Side-chain replacements in a minibinder against a Providencia type 1 fimbrial protein

The target is a type 1 fimbrial protein from Providencia, possibly a single domain of it. Its site centres on a long strand near the N-terminus, with adjoining loops, a short helix and part of a C-terminal strand.

Target sequence: MIKRLTLVLFAIFSTNVMANKQGHGSVTLNGQIIESACSILTDDIYQDIDFGAISINYLSGKSLSPIKDFSIHLVNCDLNKESGEKWIDANITFSGLLDMNVENTFLTTGSAEGVGIKIYDNEFNVAKDKEAMPAIELQDKNTTLYYKIQLVRNNKPLKAGNYKSFIRYMVSYH

Starting minibinder, 64 residues: LKITFSQTAPFTFKSEEELEAVKRGAAELREELDRIADDLQAQGLIFNFDLSVDYEFDDGEDDN

The two are predicted to dock like this:
């Protein structure tokens, strides 16, 4: 009885000092609601870009996936502003969660590790989080914006698995 | 028509679990904002937004 009671009391008095991961931060929402010079083609509002199965050996040797192209179709454009002035150009700003190990790289989530996402324009200017890409001149009725996306290694060990990244774009008309 | 807005909400966390709950809540809010943006687009308006979560640990080990 005493030995069993002692074991129970010892287990009860075992304090688990958990490593403290406390901290602080902020959640920021910035936004605007603006008059649209164009509509965005419905299929372009949500684009699902799948790099498919990319081997660990490929990324280990190359550090970069093959580039995939994507586009954003601006349709039903009316270049006349309410003020009587005309809309001239548009640009895209990409934003998302950042990979903290590699500059200008968006974070991936999932069971895979060691990868992130880069976005480029047709001139290979790298998209920077919250910074506008070079403007493209609008054309009456329709204008297409062309971009590129690539899976890149970050500085973490590579681990096979699933991954996803959620990247927003914002259109600004001028 | 142009409407702009900015809001920052500070938070603290006492564990990794609390931090992950904030990140998960932010992801859910982003999904709701997407639906709102789609609805506004149907009305001829563009809702451009950026939602970010920034944090640091108080022990200073990851302070950069």
């Amino acid at each position: 009885m005493i030995k069993r009671l002692t074991l129970v009391l010892f287990a009860i008095f075992s304090t688990n000092v958990m490593a403290n991961k406390q901290g602080h931060g902020s959640v920021t929402l910035n936004g605007q609601i603006i008059e649209s010079a164009c509509s965005i083609l419905t299929d372009d509002i949500y684009q699902d870009i799948d790099f498919g199965a990319i081997s660990i050996n490929y990324l280990s040797g190359k550090s970069l996936s093959p580039i995939k192209d994507f586009s954003i179709h601006l349709v039903n454009c009316d270049l006349n502003k309410e003020s009587g002035e005309k809309w001239i150009d548009a640009n895209i700003t990409f934003s998302g969660l950042l990979d903290m190990n590699v500059e200008n790289t968006f974070l991936t989530t999932g069971s895979a590790e060691g990868v992130g996402i880069k976005i480029y324009d047709n001139e290979f200017n790298v998209a920077k989080d919250k910074e506008a890409m070079p403007a493209i001149e609008l054309q009456d009725k329709n204008t297409t914006l062309y971009y590129k996306i690539q899976l890149v290694r970050n500085n973490k060990p590579l681990k096979a698995g699933n991954y996803k990244s959620f990247i927003r774009y914002m259109v600004s008309y001028h | 028509l142009k409407i702009t807005f900015s809001q920052t909400a500070p938070f603290t966390f006492k564990s990794e679990e609390e931090l992950e709950a904030v990140k998960r809540g932010a992801a859910e809010l982003r999904e709701e904002l997407d639906r709102i943006a789609d609805d506004l687009q149907a009305q001829g308006l563009i809702f451009n937004f950026d939602l970010s979560v920034d944090y640091e640990f108080d022990d200073g080990e990851d302070d950069n």

Binder strands 1 and 2 both pair with the target backbone between Q22 and I34, while the binder helix reaches target L29, Y46 and R168. All structures and outcomes here come from computation, and none from measurement. Each step makes several replacements in the incumbent, the best design so far, and is compared with it.

Step 1 makes S15K, R35H and F57W, and computed binding stays about level. In strand 2, W57 keeps the phenylalanine's contact with target K21 and extends to Q22. Loop position 15 and helix position 35 have little hold on the target before or after. Binder F13 loses target Q22, and binder E16 loses its packing and salt bridge with target K21, so the larger ring may only trade one contact for another. The start remains the incumbent.

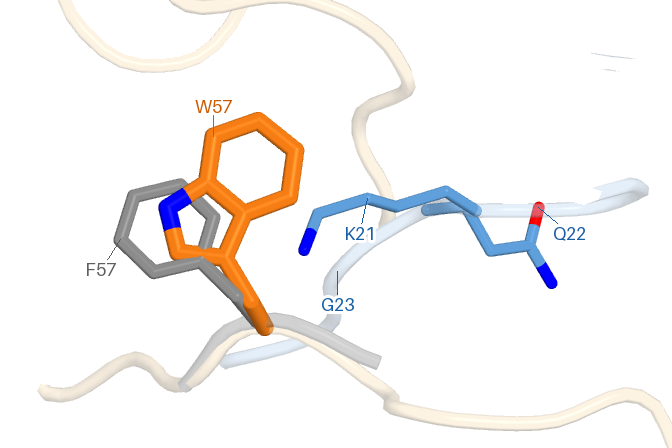
F57W by target K21, Q22 and G23, with the old binder laid onto the new pose, the old side chain gray, the new one orange and target residues blue. The close-ups each come from a single predicted structure, whose polar contacts are dashed; the text counts only contacts that most of the models share.

Step 2, F13T with D50A, leaves computed binding essentially unchanged. In strand 1, F13 lies across target K21 through H24. Threonine gives up that packing but keeps the backbone pairing with target G23 and adds a side-chain hydrogen bond to it. Binder Y55 picks up target G23 and H24, perhaps compensating, while the E16 salt bridge goes. In strand 2, A50 pairs with target N30 just as aspartate does. Neither replacement is kept.

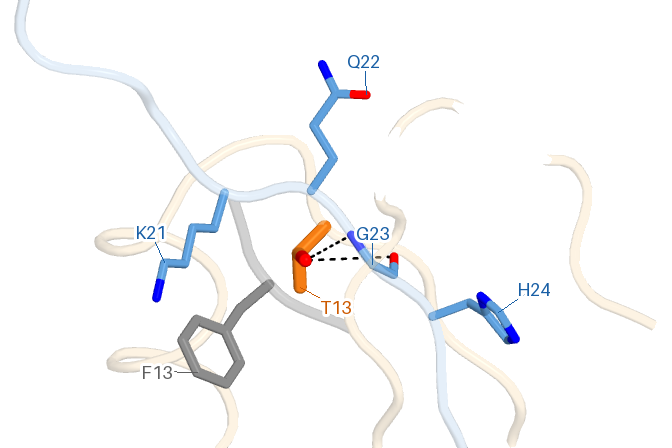
F13T beside target K21, Q22, G23 and H24.

With L45Q and S52A in step 3, computed binding again holds steady. Both sit in strand 2. Q45 still rests on target I33, exchanging the leucine's contact with target E35 for a backbone hydrogen bond to S36, and binder L40 leaves target I33. Position 52 holds target T28 through its backbone, which alanine can also do. The incumbent stands.

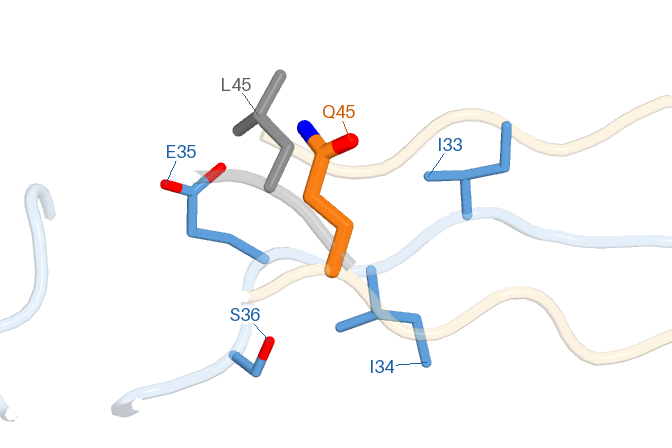
L45Q near target I33, I34, E35 and S36.

Step 4 combines F11Q, E16N, F49P and E56N, and computed binding goes down. The variant cannot be placed reliably, so only the old contacts are known: F11 covers target G25 to V27, E16 forms a salt bridge with target K21, F49 lies against target L29 and R168, and E56 hydrogen-bonds to target H24. Losing aromatic surface could hurt, as could putting proline, which lacks a backbone NH, into strand 2. The set is dropped.

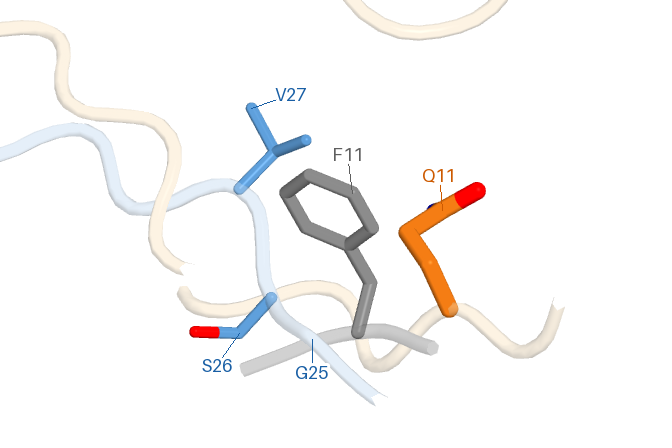
F11Q with target G25, S26 and V27.

V22D, D38V, Q41W and F49V follow in step 5, where computed binding also goes down. In the incumbent's helix, V22 grazes target V27, D38 rests on target Y46, and Q41 is just within reach of target S39 and I40. No dependable structure emerges for the variant, which is discarded. Shrinking F49 may weaken the cover over target L29, but the helix replacements could equally be responsible.

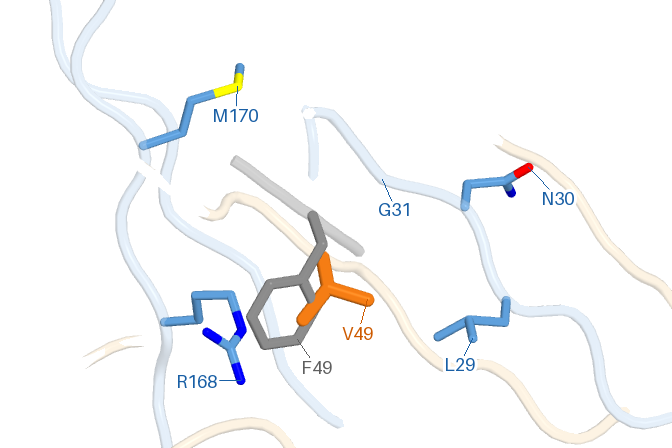
F49V among target L29, N30, G31, R168 and M170.

Step 6 tries K14S, L45N, I46Y and D50E. Computed binding goes down, and the incumbent stays. Beforehand, loop residue K14 only skims target Q22, L45 contacts target I33 and E35, I46 fits against target I34, S36 and Y173, and D50 pairs with target N30. A short polar residue at 45 beside a bulky ring at 46 might disturb the start of strand 2, though the new arrangement is too uncertain to check.

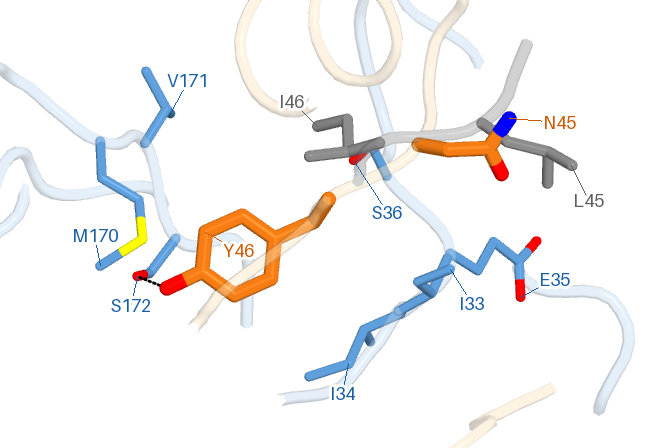
I46Y and L45N with target I33 to S36 and M170 to S172.

In step 7, F47Q and F57N send computed binding down and are rejected. These strand 2 rings lie on target I33 and K21 respectively, and where the amides would sit is unresolved. A plausible cost is the loss of nonpolar cover for the isoleucine or for the lysine's hydrocarbon stem.

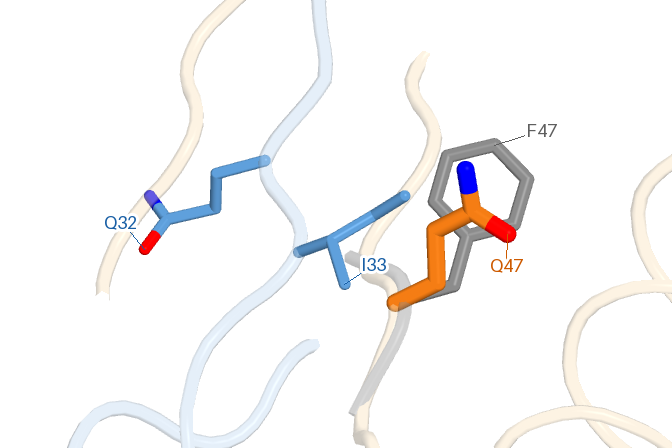
F47Q beside target Q32 and I33, with the variant laid onto the earlier design's pose.

Step 8 brings Q7M, D38Y, Q41E and D50M, with no appreciable change in computed binding. In strand 1, M7 adds packing on target L29 to its backbone pairing, while M50 simply keeps the pairing with target N30. Position 38 lets go of target Y46, and neither Y38 nor E41 finds a lasting partner. The hydrogen bond from binder T8 to target T28 and the E16 salt bridge also disappear. Gain and losses may cancel, and nothing is carried forward.

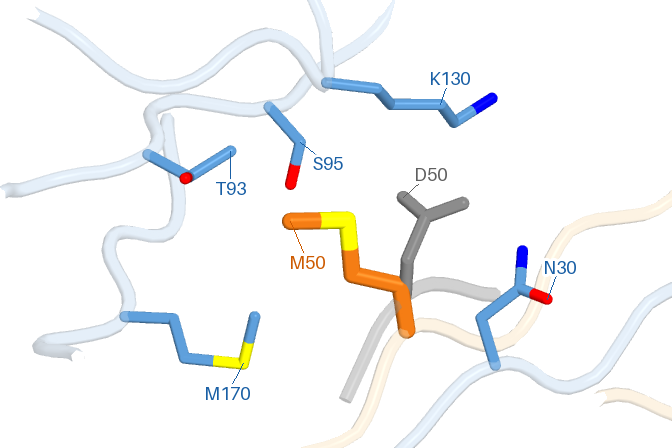
D50M with target N30, T93, S95, K130 and M170.

I3Q, N48Q and S52Q make up step 9, and computed binding is about the same. Their backbone bonds to target I33, Q32 and T28 persist. The longer Q48 adds a side-chain hydrogen bond to target Q32, while binder L40 loses target I33. Hydrogen bonds between amides compete with water, which may be why this one brings no visible gain. The start is still the incumbent.

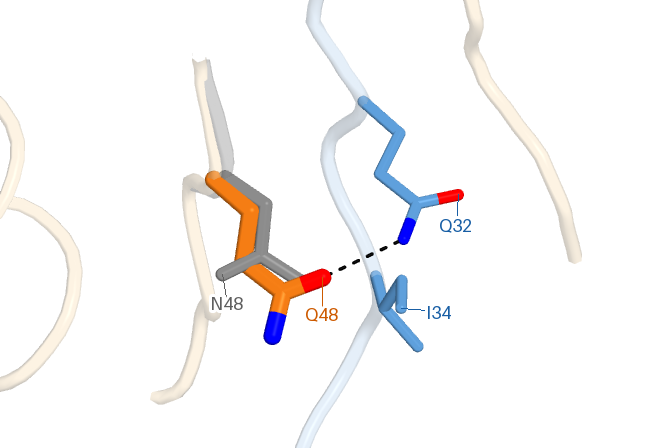
N48Q by target Q32 and I34, with the old binder laid onto the new pose.

Step 10 makes T4I, I46T and N48Y, and computed binding goes up. T46 keeps target I34 and swaps the isoleucine's packing on target S36 and Y173 for hydrogen bonding to S36, a natural partner for a hydroxyl. Where N48 offers only backbone pairing, Y48 also lays a ring over target Q32 and I34. Binder Q41 gains a backbone bond to target I40, and binder L40 leaves target I33. Position 4 in strand 1 hardly meets target G31 and Q32 either way, so the strand 2 replacements are the likelier causes, though neither is isolated. This variant becomes the incumbent.

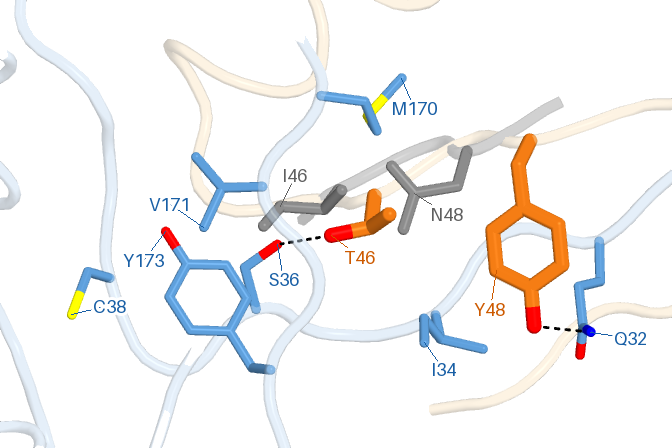
I46T and N48Y among target Q32, I34, S36, C38, M170, V171 and Y173.

After D38L and D58E in step 11, computed binding goes down. In the current incumbent, D38 touches target I45 and forms a salt bridge with target R168, and leucine maintains neither. In the binder's tail, E58 keeps the backbone bond to target Q22 but loses the aspartate's packing on target Q22 and G23 and its hydrogen bond to H24. Charge at 38 and length at 58 may both matter. The aspartates stay.

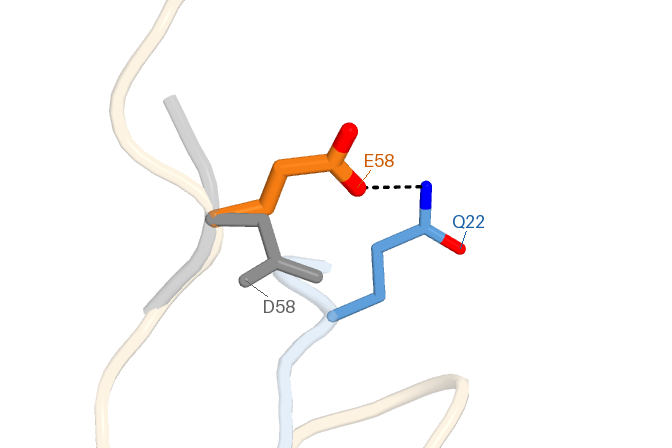
D58E next to target Q22, with the old binder laid onto the new pose.

Step 12 pairs I4T with G44Q, and computed binding goes up. The loop glycine meets target S36 and S39 through its backbone alone. Glutamine preserves the pairing with target S36, lies against C38 and S39, and hydrogen-bonds to the backbone of target A37 and N76. Its long amide side chain seems well suited to these loops and is the probable source of the gain, since position 4 remains peripheral. Both replacements enter the incumbent.

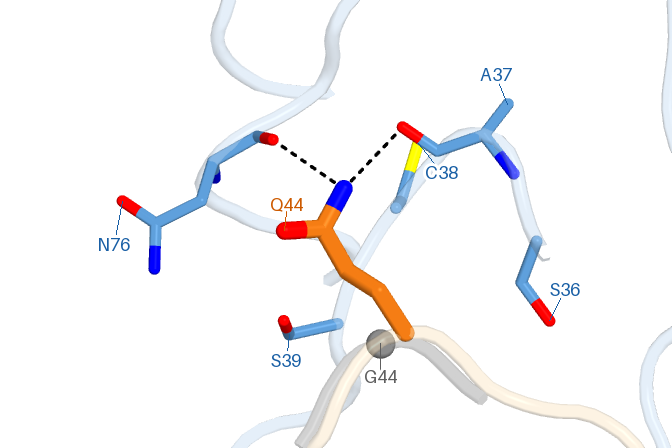
G44Q with target S36, A37, C38, S39 and N76.

K2I, D38L and L45Y, in step 13, bring computed binding down. In strand 1, I2 touches target I34 as the lysine does, and Y45 adds target E35 to the contact with I33. L38 again forfeits target I45 and the R168 salt bridge. Along the helix, D34 loses target R168, D39 loses its hydrogen bond to target Y46, and Q41 loses its backbone bond to target I40. New packing by binder T4, L40 and Q41 apparently fails to compensate. D38L is a recurring suspect, although never tested alone, and the incumbent is retained.

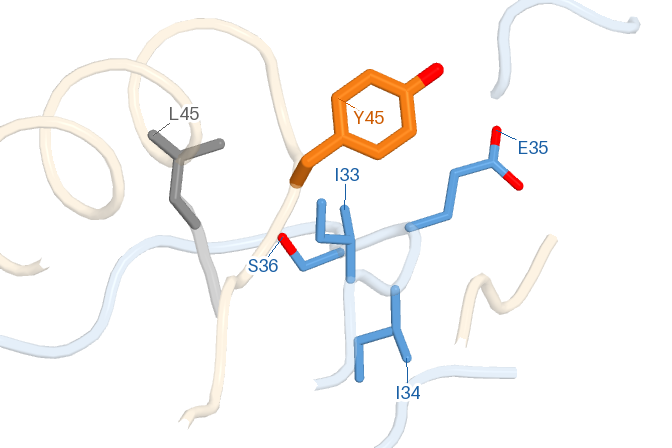
L45Y beside target I33, I34, E35 and S36.

Step 14 introduces Q44T, L45K and Y48M. Computed binding goes down sharply. The shorter T44 still touches target C38 and S39 but no longer bonds to the backbone of A37 and N76. Y48 in the incumbent spans target Q32, I34 and M170 and hydrogen-bonds to S172, whereas methionine holds only Q32. Binder L1 also loses its backbone bond to target E35. K45 keeps target I33 and gains a salt bridge with E35, but the losses at 44 and 48 probably outweigh it. None is kept.

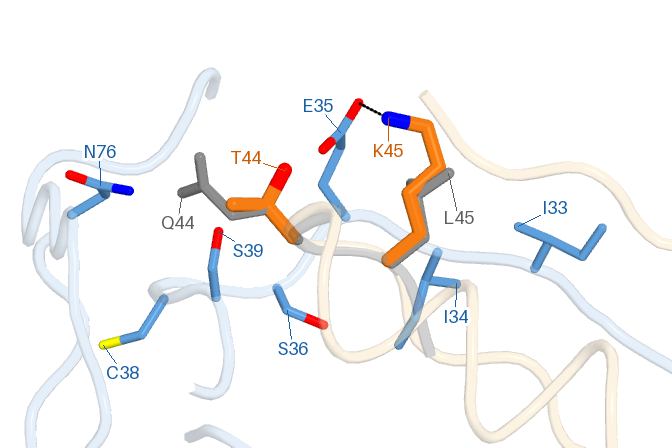
Q44T and L45K with target I33 to S36, C38, S39 and N76.

With F5W and D58H in step 15, computed binding goes down. In strand 1, F5 contacts target L29, G31 and I33, and the larger tryptophan exchanges nonpolar L29 for polar Q32. H58 retains target Q22 and G23 but lacks the hydrogen bond to target H24, as E58 does in step 11. Either change could explain the decline, and the incumbent stands.

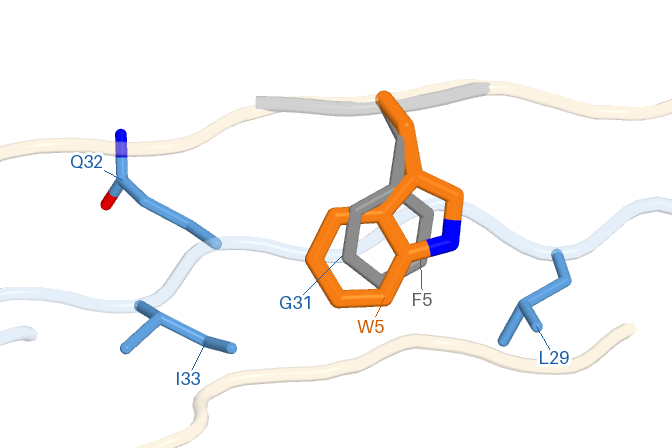
F5W by target L29, G31, Q32 and I33, with the old binder laid onto the new pose.

Step 16 combines T4I, A9I, F47L and F57T, and computed binding goes up. The contacts do little to explain it. I4 stays marginal, I9 keeps the strand 1 backbone pairing with target V27, L47 still meets target I33, and T57 still meets target K21. The only addition is binder F5 against target Q32. Isoleucine and threonine generally favor strand conformations, which might help. All four replacements pass into the incumbent.

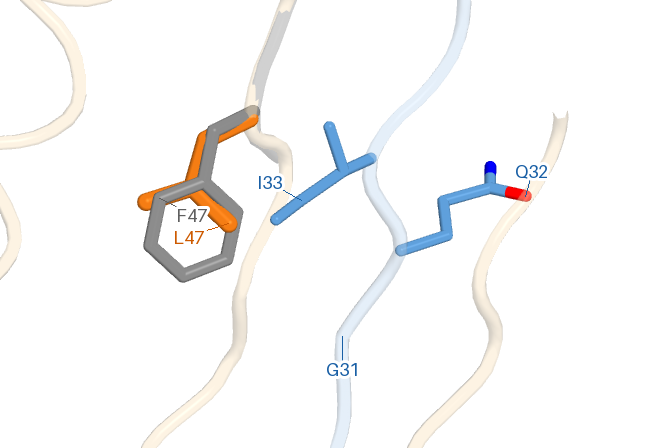
F47L beside target G31, Q32 and I33.

In step 17, K2A and L33V take computed binding down. Both shorten a side chain: A2 scarcely reaches target I34, on which the lysine rests, and V33 in the helix nearly loses the leucine's contact with target L29. The backbone bond from binder L1 to target E35 goes too, as does the contact of T57 with target K21. Insufficient reach toward nonpolar partners is a reasonable reading, and the pair is dropped.

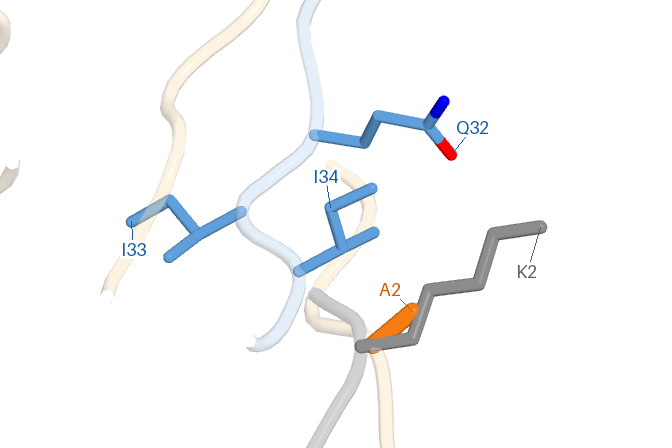
K2A near target Q32, I33 and I34.

Step 18 makes A37Y and S52T, and computed binding goes down. T52 pairs with target T28 as serine does. In the helix, A37 only brushes target M170, while tyrosine settles on target I45. Binder I4, F5 and L40 gain packing, but D34 and D38 lose target R168, salt bridge included, and D39 loses its hydrogen bond to target Y46. The bulky ring may displace the helix from these partners. The incumbent is unchanged.

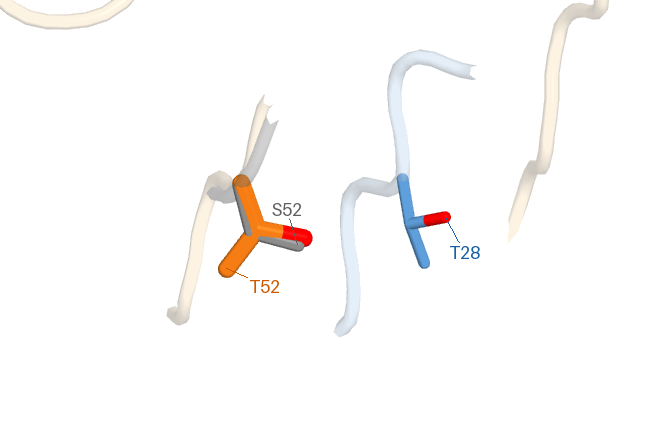
S52T next to target T28, with the old binder laid onto the new pose.

The best design overall is the incumbent from step 16, which carries T4I, A9I, G44Q, I46T, F47L, N48Y and F57T. Its computed binding is far above that of the start, and its interface is predicted with confidence.

Final sequence: LKIIFSQTIPFTFKSEEELEAVKRGAAELREELDRIADDLQAQQLTLYFDLSVDYETDDGEDDN

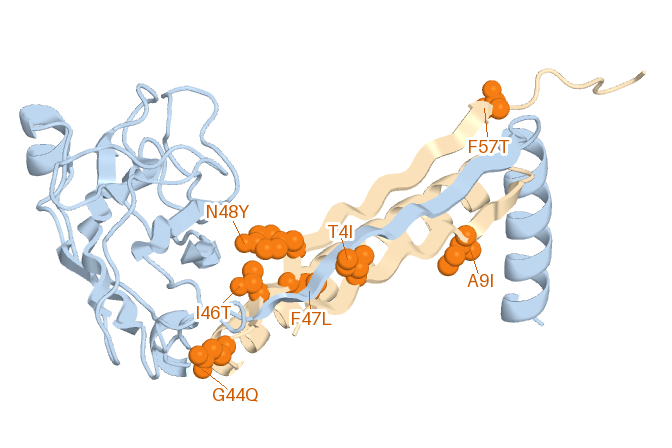
The whole final complex, with the target pale blue, the binder pale orange and the side chains that differ from the start as orange spheres.

The predictions favor a binder whose two strands pair with the target backbone from K21 to S36, supported by nonpolar side chains. Binder F5, L33, F49 and L51 gather around target L29, F11 covers target G25 to V27, leucines at 45 and 47 meet target I33, and a long side chain at 2 reaches target I34. Although no replacement is tested alone, the most interpretable gains come with glutamine at 44 for the backbone of target A37 and N76, threonine at 46 for target S36, and tyrosine at 48 for target Q32, I34, M170 and S172. In the improved designs, the predictions also favor aspartate at 38 facing target R168 and aspartate at 58 facing target H24.

Binder positions 50 and 52, which contact the target through their backbone, appear more tolerant. The changes to avoid, each seen alongside others when computed binding goes down, are shortening positions 2, 33 or 44, removing the rings at 11, 48 or 49, making 47 polar, adding bulk at 5 or 37, and giving up either aspartate once it has its polar partner.